# Shaping a nanobody against a PIN domain protein

A tryptophan sat at the centre of this site on a PIN domain-containing protein. Its helix also offered small alanines and acidic glutamates, and neighbouring strands extended the nonpolar surface.

Target sequence: MSGALVLDSEGLAKAVQRDREVHEWLVAAREADLPVVTSAAVLVEVMHPRINDAALRWTLSRLRVEPVTQALAQSAAALLRAAGLHGHKYAIDAMLCATALQQPGRVTVLTPDVEDVGLLTAGHTRVVAAKV

Starting nanobody: QWQLVESGGGLVQAGGSLRLSCTASGFDLEVYNTGWYRQTAGNEREWVAFISPFGKTKYADSVKGRFTISRDNAKNTVYLQMNSLKPEDTAVYYCATQRFSSPEIDSWGQGTPVTVSS

Computed backbone of the complex, before any changes:
Amino acid sequence: MSGALVLDSEGLAKAVQRDREVHEWLVAAREADLPVVTSAAVLVEVMHPRINDAALRWTLSRLRVEPVTQALAQSAAALLRAAGLHGHKYAIDAMLCATALQQPGRVTVLTPDVEDVGLLTAGHTRVVAAKV
Amino acid sequence: QWQLVESGGGLVQAGGSLRLSCTASGFDLEVYNTGWYRQTAGNEREWVAFISPFGKTKYADSVKGRFTISRDNAKNTVYLQMNSLKPEDTAVYYCATQRFSSPEIDSWGQGTPVTVSS
């Protein structure tokens, strides 16, 4: 079965904090043999001075952190243009959505902003957002 | 605006089959735990079957081997295929959704009655 579980900044932060709901999503993905993925851009928002470094390293070791290449950044910019959204406010969201769209199969994005992910991935029915 | 609508209930003879449907509007069933429950008069609702995001299923012992839960994400619908029905299966059947973190059911359907005659 192809697919992926993608963590936005809040999803990753909650994974580091061992939030119960996000933990259950991670367990479910593991049981289904689905990769857990985030964007390197997300680390900019998550890696603040007060974060637990050991917990972050442990969490990152259990998932794929996809790089932001020029091609990915250009795809993210196209998503922003199509959605009518400002790049400076939504840049990280757009890079995450572009990363999600690079994954094969059905993709679930963990996010507090289901509406924003819906706008950025409009027309891509294989991508679904789950609120966390 | 959030709705769960069950259908497919009815009257059937013992040994027969029915397929129940639960269709969601206003949200995606795919990202919730979805279950079927049933209730007879004067009793609490009894869990019957469960499907998780990514498709893990579980069944109550009383229905294992006879009932199958499944989901069609494109139709936003969860099904309960009920085979080898017994009079004891007579109940109102409800579908329900639950987030992983919630100790309570987030949403219930209206129910669809099933009667199994001997």
């Amino acid at each position: 079965m192809s697919g992926a579980l993608v963590l936005d900044s809040e999803g990753l932060a909650k994974a580091v904090q061992r939030d119960r709901e996000v933990h259950e999503w991670l367990v479910a993905a593991r049981e289904a043999d689905l990769p857990v993925v985030t964007s390197a851009a997300v680390l900019v928002e998550v890696m603040h001075p007060r974060i637990n470094d050991a917990a972050l390293r442990w969490t990152l070791s259990r998932l794929r952190v996809e790089p932001v290449t020029q091609a990915l950044a250009q795809s993210a910019a196209a998503l922003l243009r199509a959605a009518g959204l400002h790049g400076h406010k939504y840049a990280i969201d757009a890079m995450l959505c572009a990363t999600a769209l690079q994954q094969p199969g059905r993709v679930t994005v963990l996010t507090p902003d289901v509406e924003d992910v819906g706008l950025l991935t409009a027309g891509h029915t294989r991508v679904v957002a789950a609120k966390v | 605006q959030w709705q769960l609508v069950e259908s497919g209930g009815g009257l059937v003879q013992a040994g027969g089959s029915l397929r129940l449907s639960c269709t969601a509007s206003g949200f995606d069933l795919e990202v919730y735990n979805t279950g079927w429950y049933r209730q007879t008069a004067g009793n609490e609702r009894e869990w019957v079957a469960f499907i998780s995001p990514f498709g893990k299923t579980k069944y109550a012992d009383s229905v294992k081997g006879r009932f199958t839960i499944s989901r069609d994400n494109a139709k936003n619908t969860v099904y309960l295929q009920m085979n080898s029905l017994k009079p004891e299966d007579t109940a109102v059947y409800y579908c329900a959704t639950q987030r992983f973190s919630s100790p309570e059911i987030d949403s219930w359907g209206q129910g669809t009655p099933v009667t199994v005659s001997s």

Every structure here, like every gain, loss or tie, was computed rather than measured. Numbering runs sequentially along each chain, not by an antibody scheme.

The nanobody approached the target's Trp25 with all three binding loops: Val31 from CDR1, Pro53 and Phe54 from CDR2, and Phe100 from CDR3. Each round mutated the nanobody, working from the best design so far.

1. The first round changed phenylalanine 54 to leucine, arginine 99 to asparagine and phenylalanine 100 to methionine. Phe54 had nestled among target Trp25, Ala28, Ala29, Ala32, Leu34 and Thr108, while Arg99 held target Glu21 and Lys131, and Phe100 touched target Glu24 and Trp25. Predicted binding was greatly diminished. No reliable pose emerged, and no single mutation could be blamed.

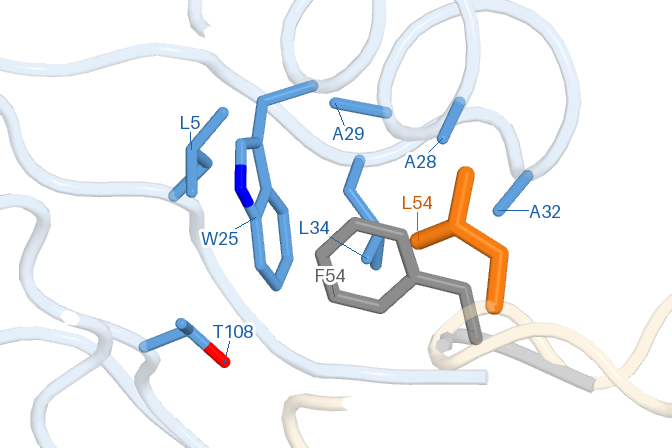
Phenylalanine 54 to leucine, overlaid on the earlier pose near target Trp25 and Leu34, with the old side chain gray, the new one orange and target residues blue. Each close-up shows one of several predicted models, with close polar atoms joined by dashes; the text goes by what most predictions agree on, which may be fewer bonds.

2. Phenylalanine 100 to histidine replaced only the ring lying against target Glu24 and Trp25. The variant behaved as a severely compromised binder in the prediction, with no dependable placement. Histidine was probably too polar for the surface beside the tryptophan.

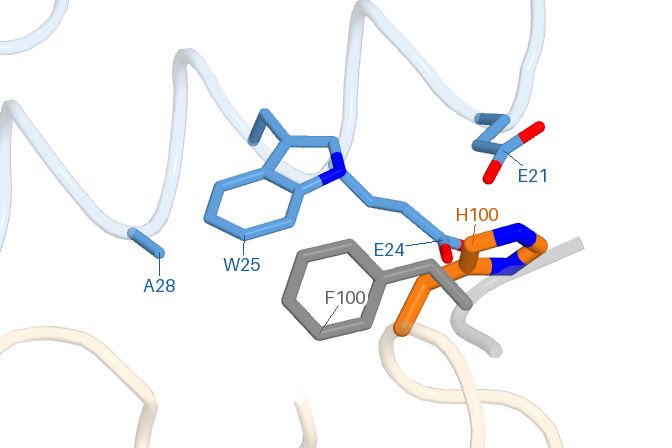
Phenylalanine 100 to histidine, beside target Glu24 and Trp25.

3. Proline 53 to glycine altered a CDR2 residue that rested on target Trp25. It seemed from the model that this variant bound far less strongly than the starting design. Its pose was uncertain, perhaps because glycine both removed a contact and loosened the loop.

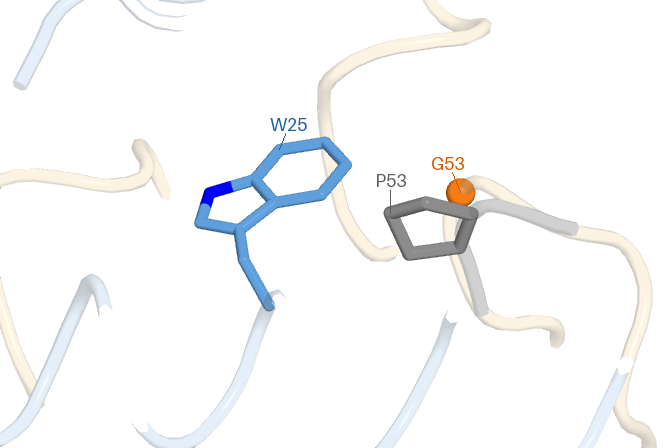
Proline 53 to glycine, overlaid on the earlier pose near target Trp25.

4. This round examined arginine 99 to serine in CDR3. The arginine had formed a salt bridge with target Glu21 and a hydrogen bond to the backbone of target Lys131. Computed binding fell sharply, leaving no trustworthy pose. Short, uncharged serine presumably could not replace either link.

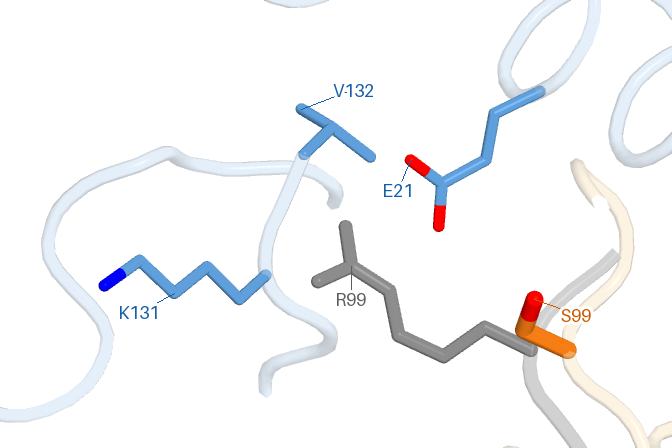
Arginine 99 to serine, with target Glu21 and Lys131.

5. Glutamate 30 to aspartate, valine 31 to threonine and phenylalanine 100 to tyrosine came together. Glu30 had paired with target Arg106 and touched target Val128, Val31 had met target Trp25, Val128 and Ala130, and Phe100 had leaned on the helix. The variant was modelled as a much poorer binder, without a settled position. A shorter acid or hydroxyls at nonpolar contacts could have been responsible.

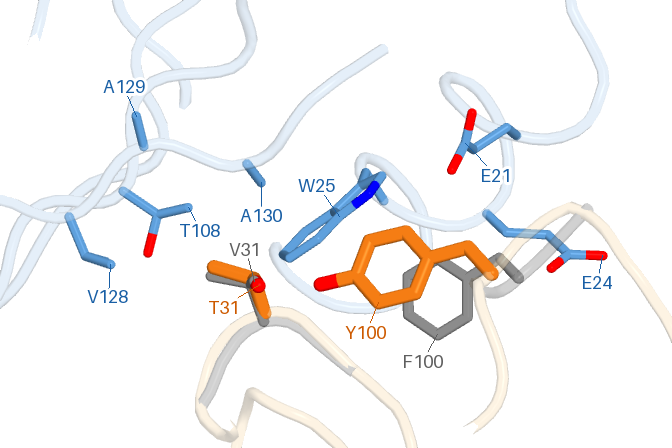
Phenylalanine 100 to tyrosine and valine 31 to threonine, overlaid on the earlier pose near target Trp25 and Val128.

6. Next came aspartate 28 to proline, phenylalanine 100 to arginine and serine 101 to arginine. Asp28 had touched target Val128, Phe100 target Glu24 and Trp25, and Ser101 target Glu21. Predicted binding seemed far weaker than at the start, and the pose was unresolved. Despite the nearby glutamates, two long, charged side chains may have fitted badly.

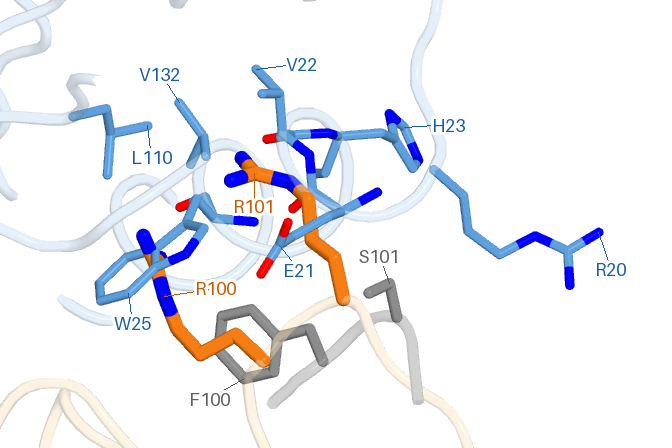
Phenylalanine 100 and serine 101 to arginine, overlaid on the earlier pose near target Glu21 and Trp25.

7. This round combined phenylalanine 54 to tryptophan, arginine 99 to tyrosine and phenylalanine 100 to histidine. The phenylalanines had flanked target Trp25, and the arginine had paired with target Glu21. Expected binding dropped steeply, with no credible pose. The histidine had been costly alone, so this said little about the other two mutations.

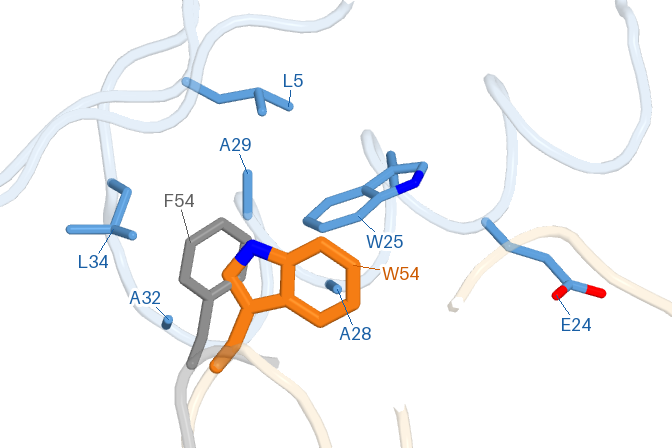
Phenylalanine 54 to tryptophan, overlaid on the earlier pose near target Trp25, Ala29 and Leu34.

8. Aspartate 28 to threonine, valine 31 to serine and phenylalanine 100 to tyrosine changed residues around target Val128 and Trp25. The variant behaved as a heavily compromised binder in the model and could not be placed reliably. As in round 5, added polarity near the tryptophan was a plausible cause.

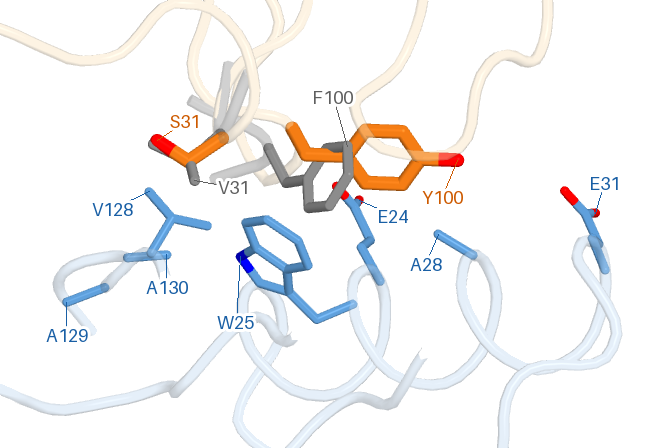
Phenylalanine 100 to tyrosine and valine 31 to serine, overlaid on the earlier pose near target Trp25 and Ala130.

9. Aspartate 28 to proline returned, with serine 101 to glycine and aspartate 106 to alanine. Asp28 had touched target Val128 and Ser101 target Glu21, while Asp106 in CDR3 had no lasting contact. It seemed from the prediction that this variant bound far more strongly, and all three mutations were carried forward. Pro28 stayed against target Val128, the Gly101 backbone formed a hydrogen bond to target Glu24, and Ala106 still had no steady partner. Glycine may have let CDR3 settle differently, though no mutation could be credited alone.

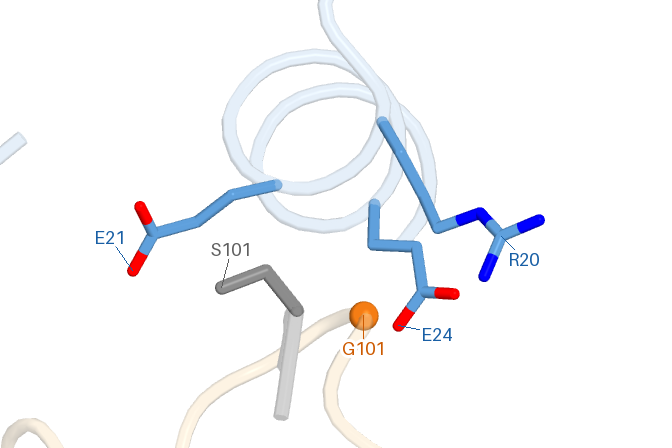
Serine 101 to glycine, with target Arg20, Glu21 and Glu24.

10. Here phenylalanine 100 to leucine was examined. In the best design so far, the ring touched target Glu24, Trp25 and Ala28. Predicted binding was enhanced, and leucine was kept. It contacted only the first two, and the Gly101 backbone traded its hydrogen bond to target Glu24 for one to target Arg20. The contacts did not clearly explain the gain, but leucine perhaps fitted more comfortably while remaining nonpolar, unlike histidine.

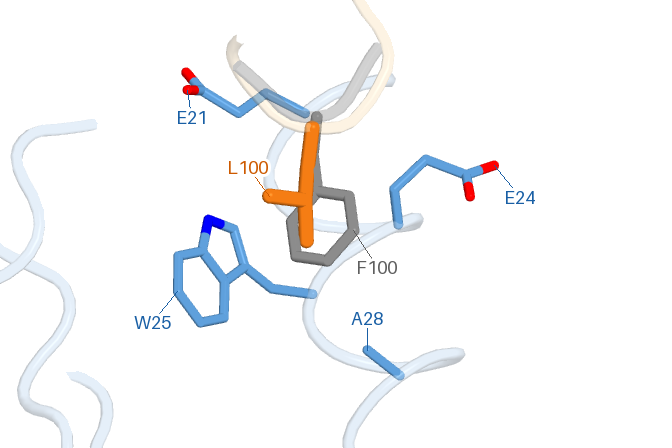
Phenylalanine 100 to leucine, beside target Glu24, Trp25 and Ala28.

11. Asparagine 33 to valine joined leucine 100 to glycine and glycine 101 to serine. Asn33 in CDR1 had no regular partner, Leu100 lay against target Glu24 and Trp25, and Gly101 bonded to target Arg20. The variant was a much poorer predicted binder. Val33 made no steady contact and Gly100 merely grazed target Glu24, to which Ser101 formed backbone and side-chain hydrogen bonds. Losing leucine's packing likely outweighed those bonds.

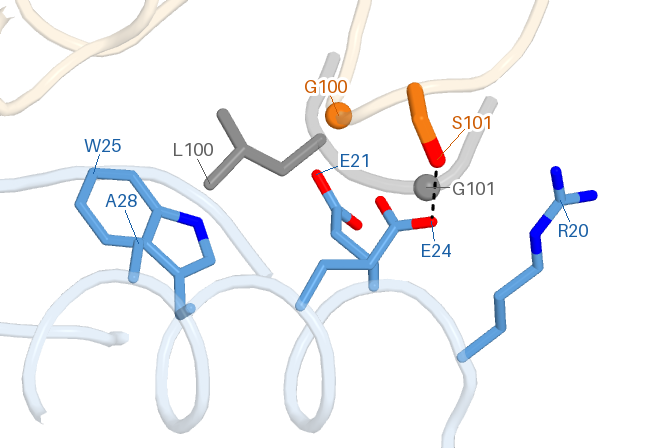
Leucine 100 to glycine and glycine 101 to serine, with target Arg20, Glu24 and Trp25.

12. This round changed valine 31 to phenylalanine, phenylalanine 54 to tyrosine and arginine 99 to glutamine. The first two residues had bordered target Trp25, and the third had linked target Glu21 and Lys131. Modelled binding seemed far weaker than for the best design so far, with no clear pose. Crowding and a lost salt bridge were both possible reasons.

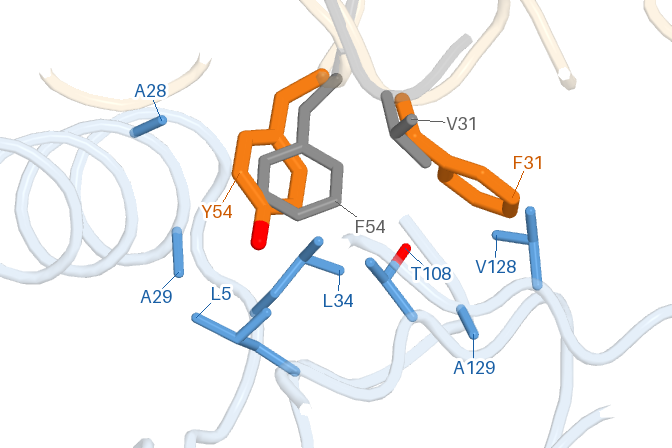
Phenylalanine 54 to tyrosine and valine 31 to phenylalanine, overlaid on the earlier pose near target Leu34, Thr108 and Val128.

13. Glutamate 30 to aspartate, valine 31 to serine and glycine 101 to tyrosine were examined together. The old residues' target partners included Arg106, Trp25 and Arg20, respectively. Computed binding was greatly reduced, and the placement was doubtful. Shorter CDR1 side chains may have lost their reach, or tyrosine may have distorted CDR3.

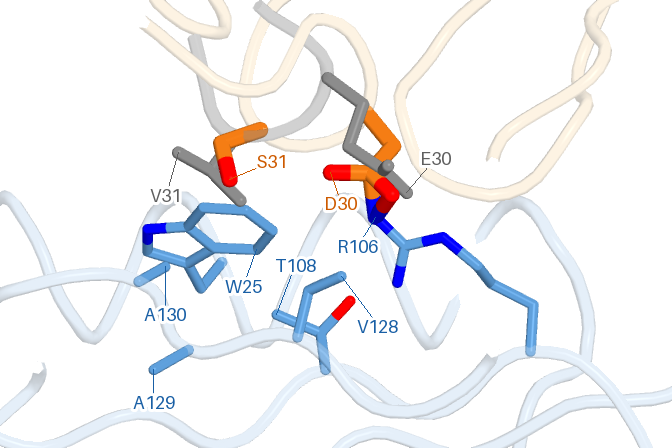
Valine 31 to serine and glutamate 30 to aspartate, with target Trp25, Arg106 and Val128.

14. Proline 28 to threonine changed a CDR1 residue resting on target Val128. In the prediction, the variant behaved as a binder roughly equivalent to the best design so far, and proline stayed. Thr28 only brushed that valine, while the nanobody's Glu30 gained packing against target Arg106, possibly compensating.

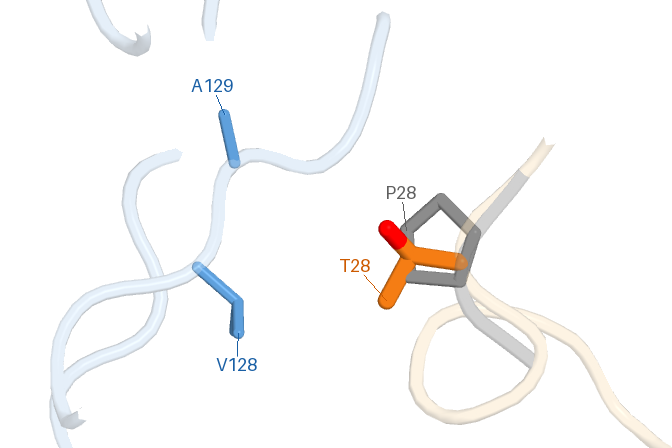
Proline 28 to threonine, beside target Val128 and Ala129.

15. Valine 31 to leucine, phenylalanine 54 to tyrosine and leucine 100 to phenylalanine all enlarged side chains touching target Trp25. The variant seemed, by computation, to bind much less strongly than the best design so far. It found no convincing pose, perhaps because the extra bulk crowded the interface.

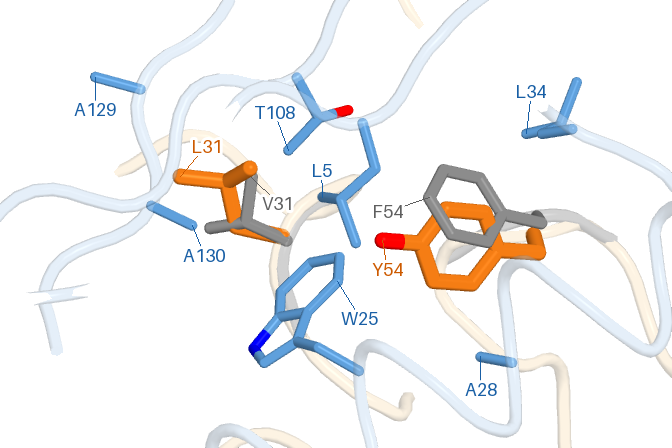
Phenylalanine 54 to tyrosine and valine 31 to leucine, overlaid on the earlier pose near target Trp25, Leu34 and Ala130.

16. Phenylalanine 54 to tyrosine was then examined alone, adding a hydroxyl to the ring between target Trp25, Leu34 and the helix alanines. Predicted binding was sharply diminished, with no reliable pose. This largely nonpolar pocket probably lacked either room or a hydrogen-bond partner for the hydroxyl.

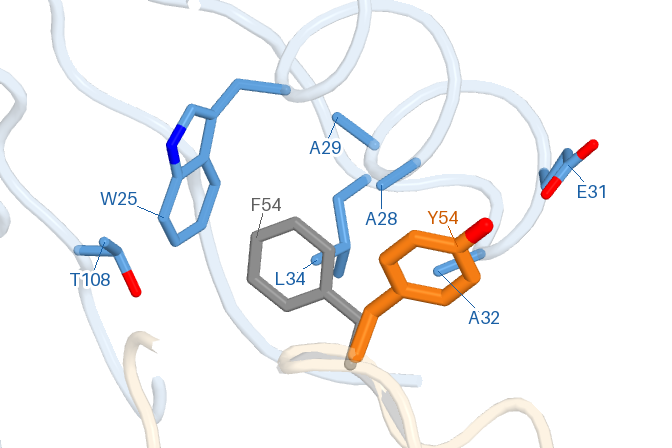
Phenylalanine 54 to tyrosine, overlaid on the earlier pose near target Trp25, Ala32 and Leu34.

17. Valine 31 to alanine, arginine 99 to tyrosine and glycine 101 to aspartate altered contacts with target Trp25, Glu21 and Arg20, respectively. The variant behaved as a far weaker binder in the model, its position unresolved. Removing a positive charge and adding a negative one near the target's glutamates may have hurt, as may trimming the valine.

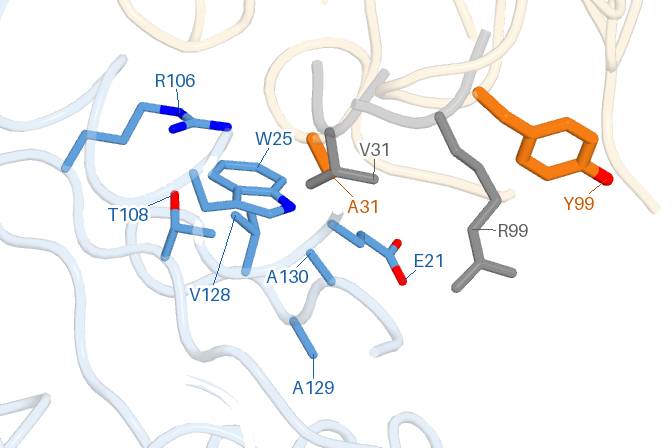
Valine 31 to alanine and arginine 99 to tyrosine, with target Glu21, Trp25 and Val128.

18. Proline 53 to phenylalanine put an aromatic ring where proline had met target Trp25. Predicted binding seemed far weaker than for the best design so far, and no dependable pose appeared. Since glycine had also fared badly, proline's compact shape and constrained backbone probably suited this spot.

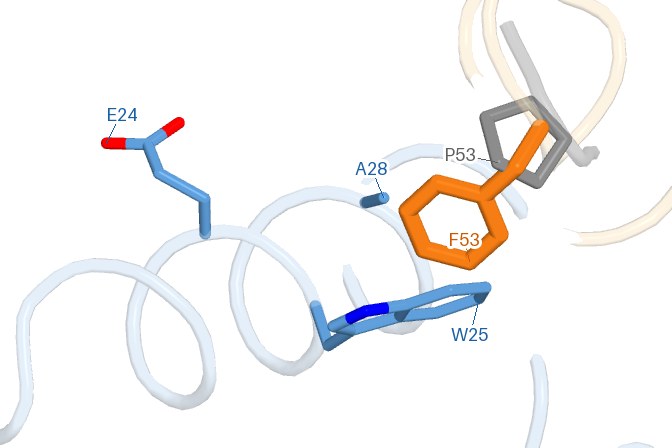
Proline 53 to phenylalanine, overlaid on the earlier pose near target Glu24, Trp25 and Ala28.

The best design overall came from round 10 and was predicted to bind far better than the start. It carried aspartate 28 to proline, phenylalanine 100 to leucine, serine 101 to glycine and aspartate 106 to alanine.

Final nanobody: QWQLVESGGGLVQAGGSLRLSCTASGFPLEVYNTGWYRQTAGNEREWVAFISPFGKTKYADSVKGRFTISRDNAKNTVYLQMNSLKPEDTAVYYCATQRLGSPEIASWGQGTPVTVSS

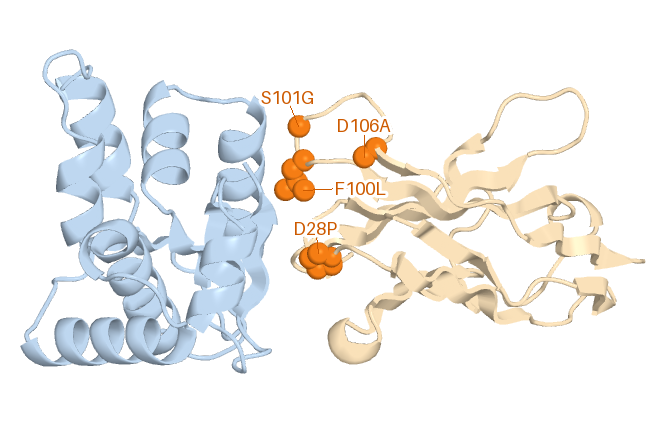
The final complex, with the target pale blue, the nanobody pale orange and side chains that differ from the start as orange spheres.

The predictions favored a binder that surrounded target Trp25 with closely fitted nonpolar residues: Val31, Pro53, Phe54 and Leu100. Around these, the nanobody's Arg99, Glu30 and Lys56 paired with target Glu21, Arg106 and Glu31, respectively, although only the long, positive side chain at 99 was tested alone. Support for Val31, Gly101 and Ala106 came only from combined mutations, and binder position 28 accepted proline or threonine. The clearest things to avoid, by these predictions, were a hydroxyl on the ring at 54, a polar ring at 100, a flexible or bulky replacement for Pro53, and a short, neutral residue in place of Arg99.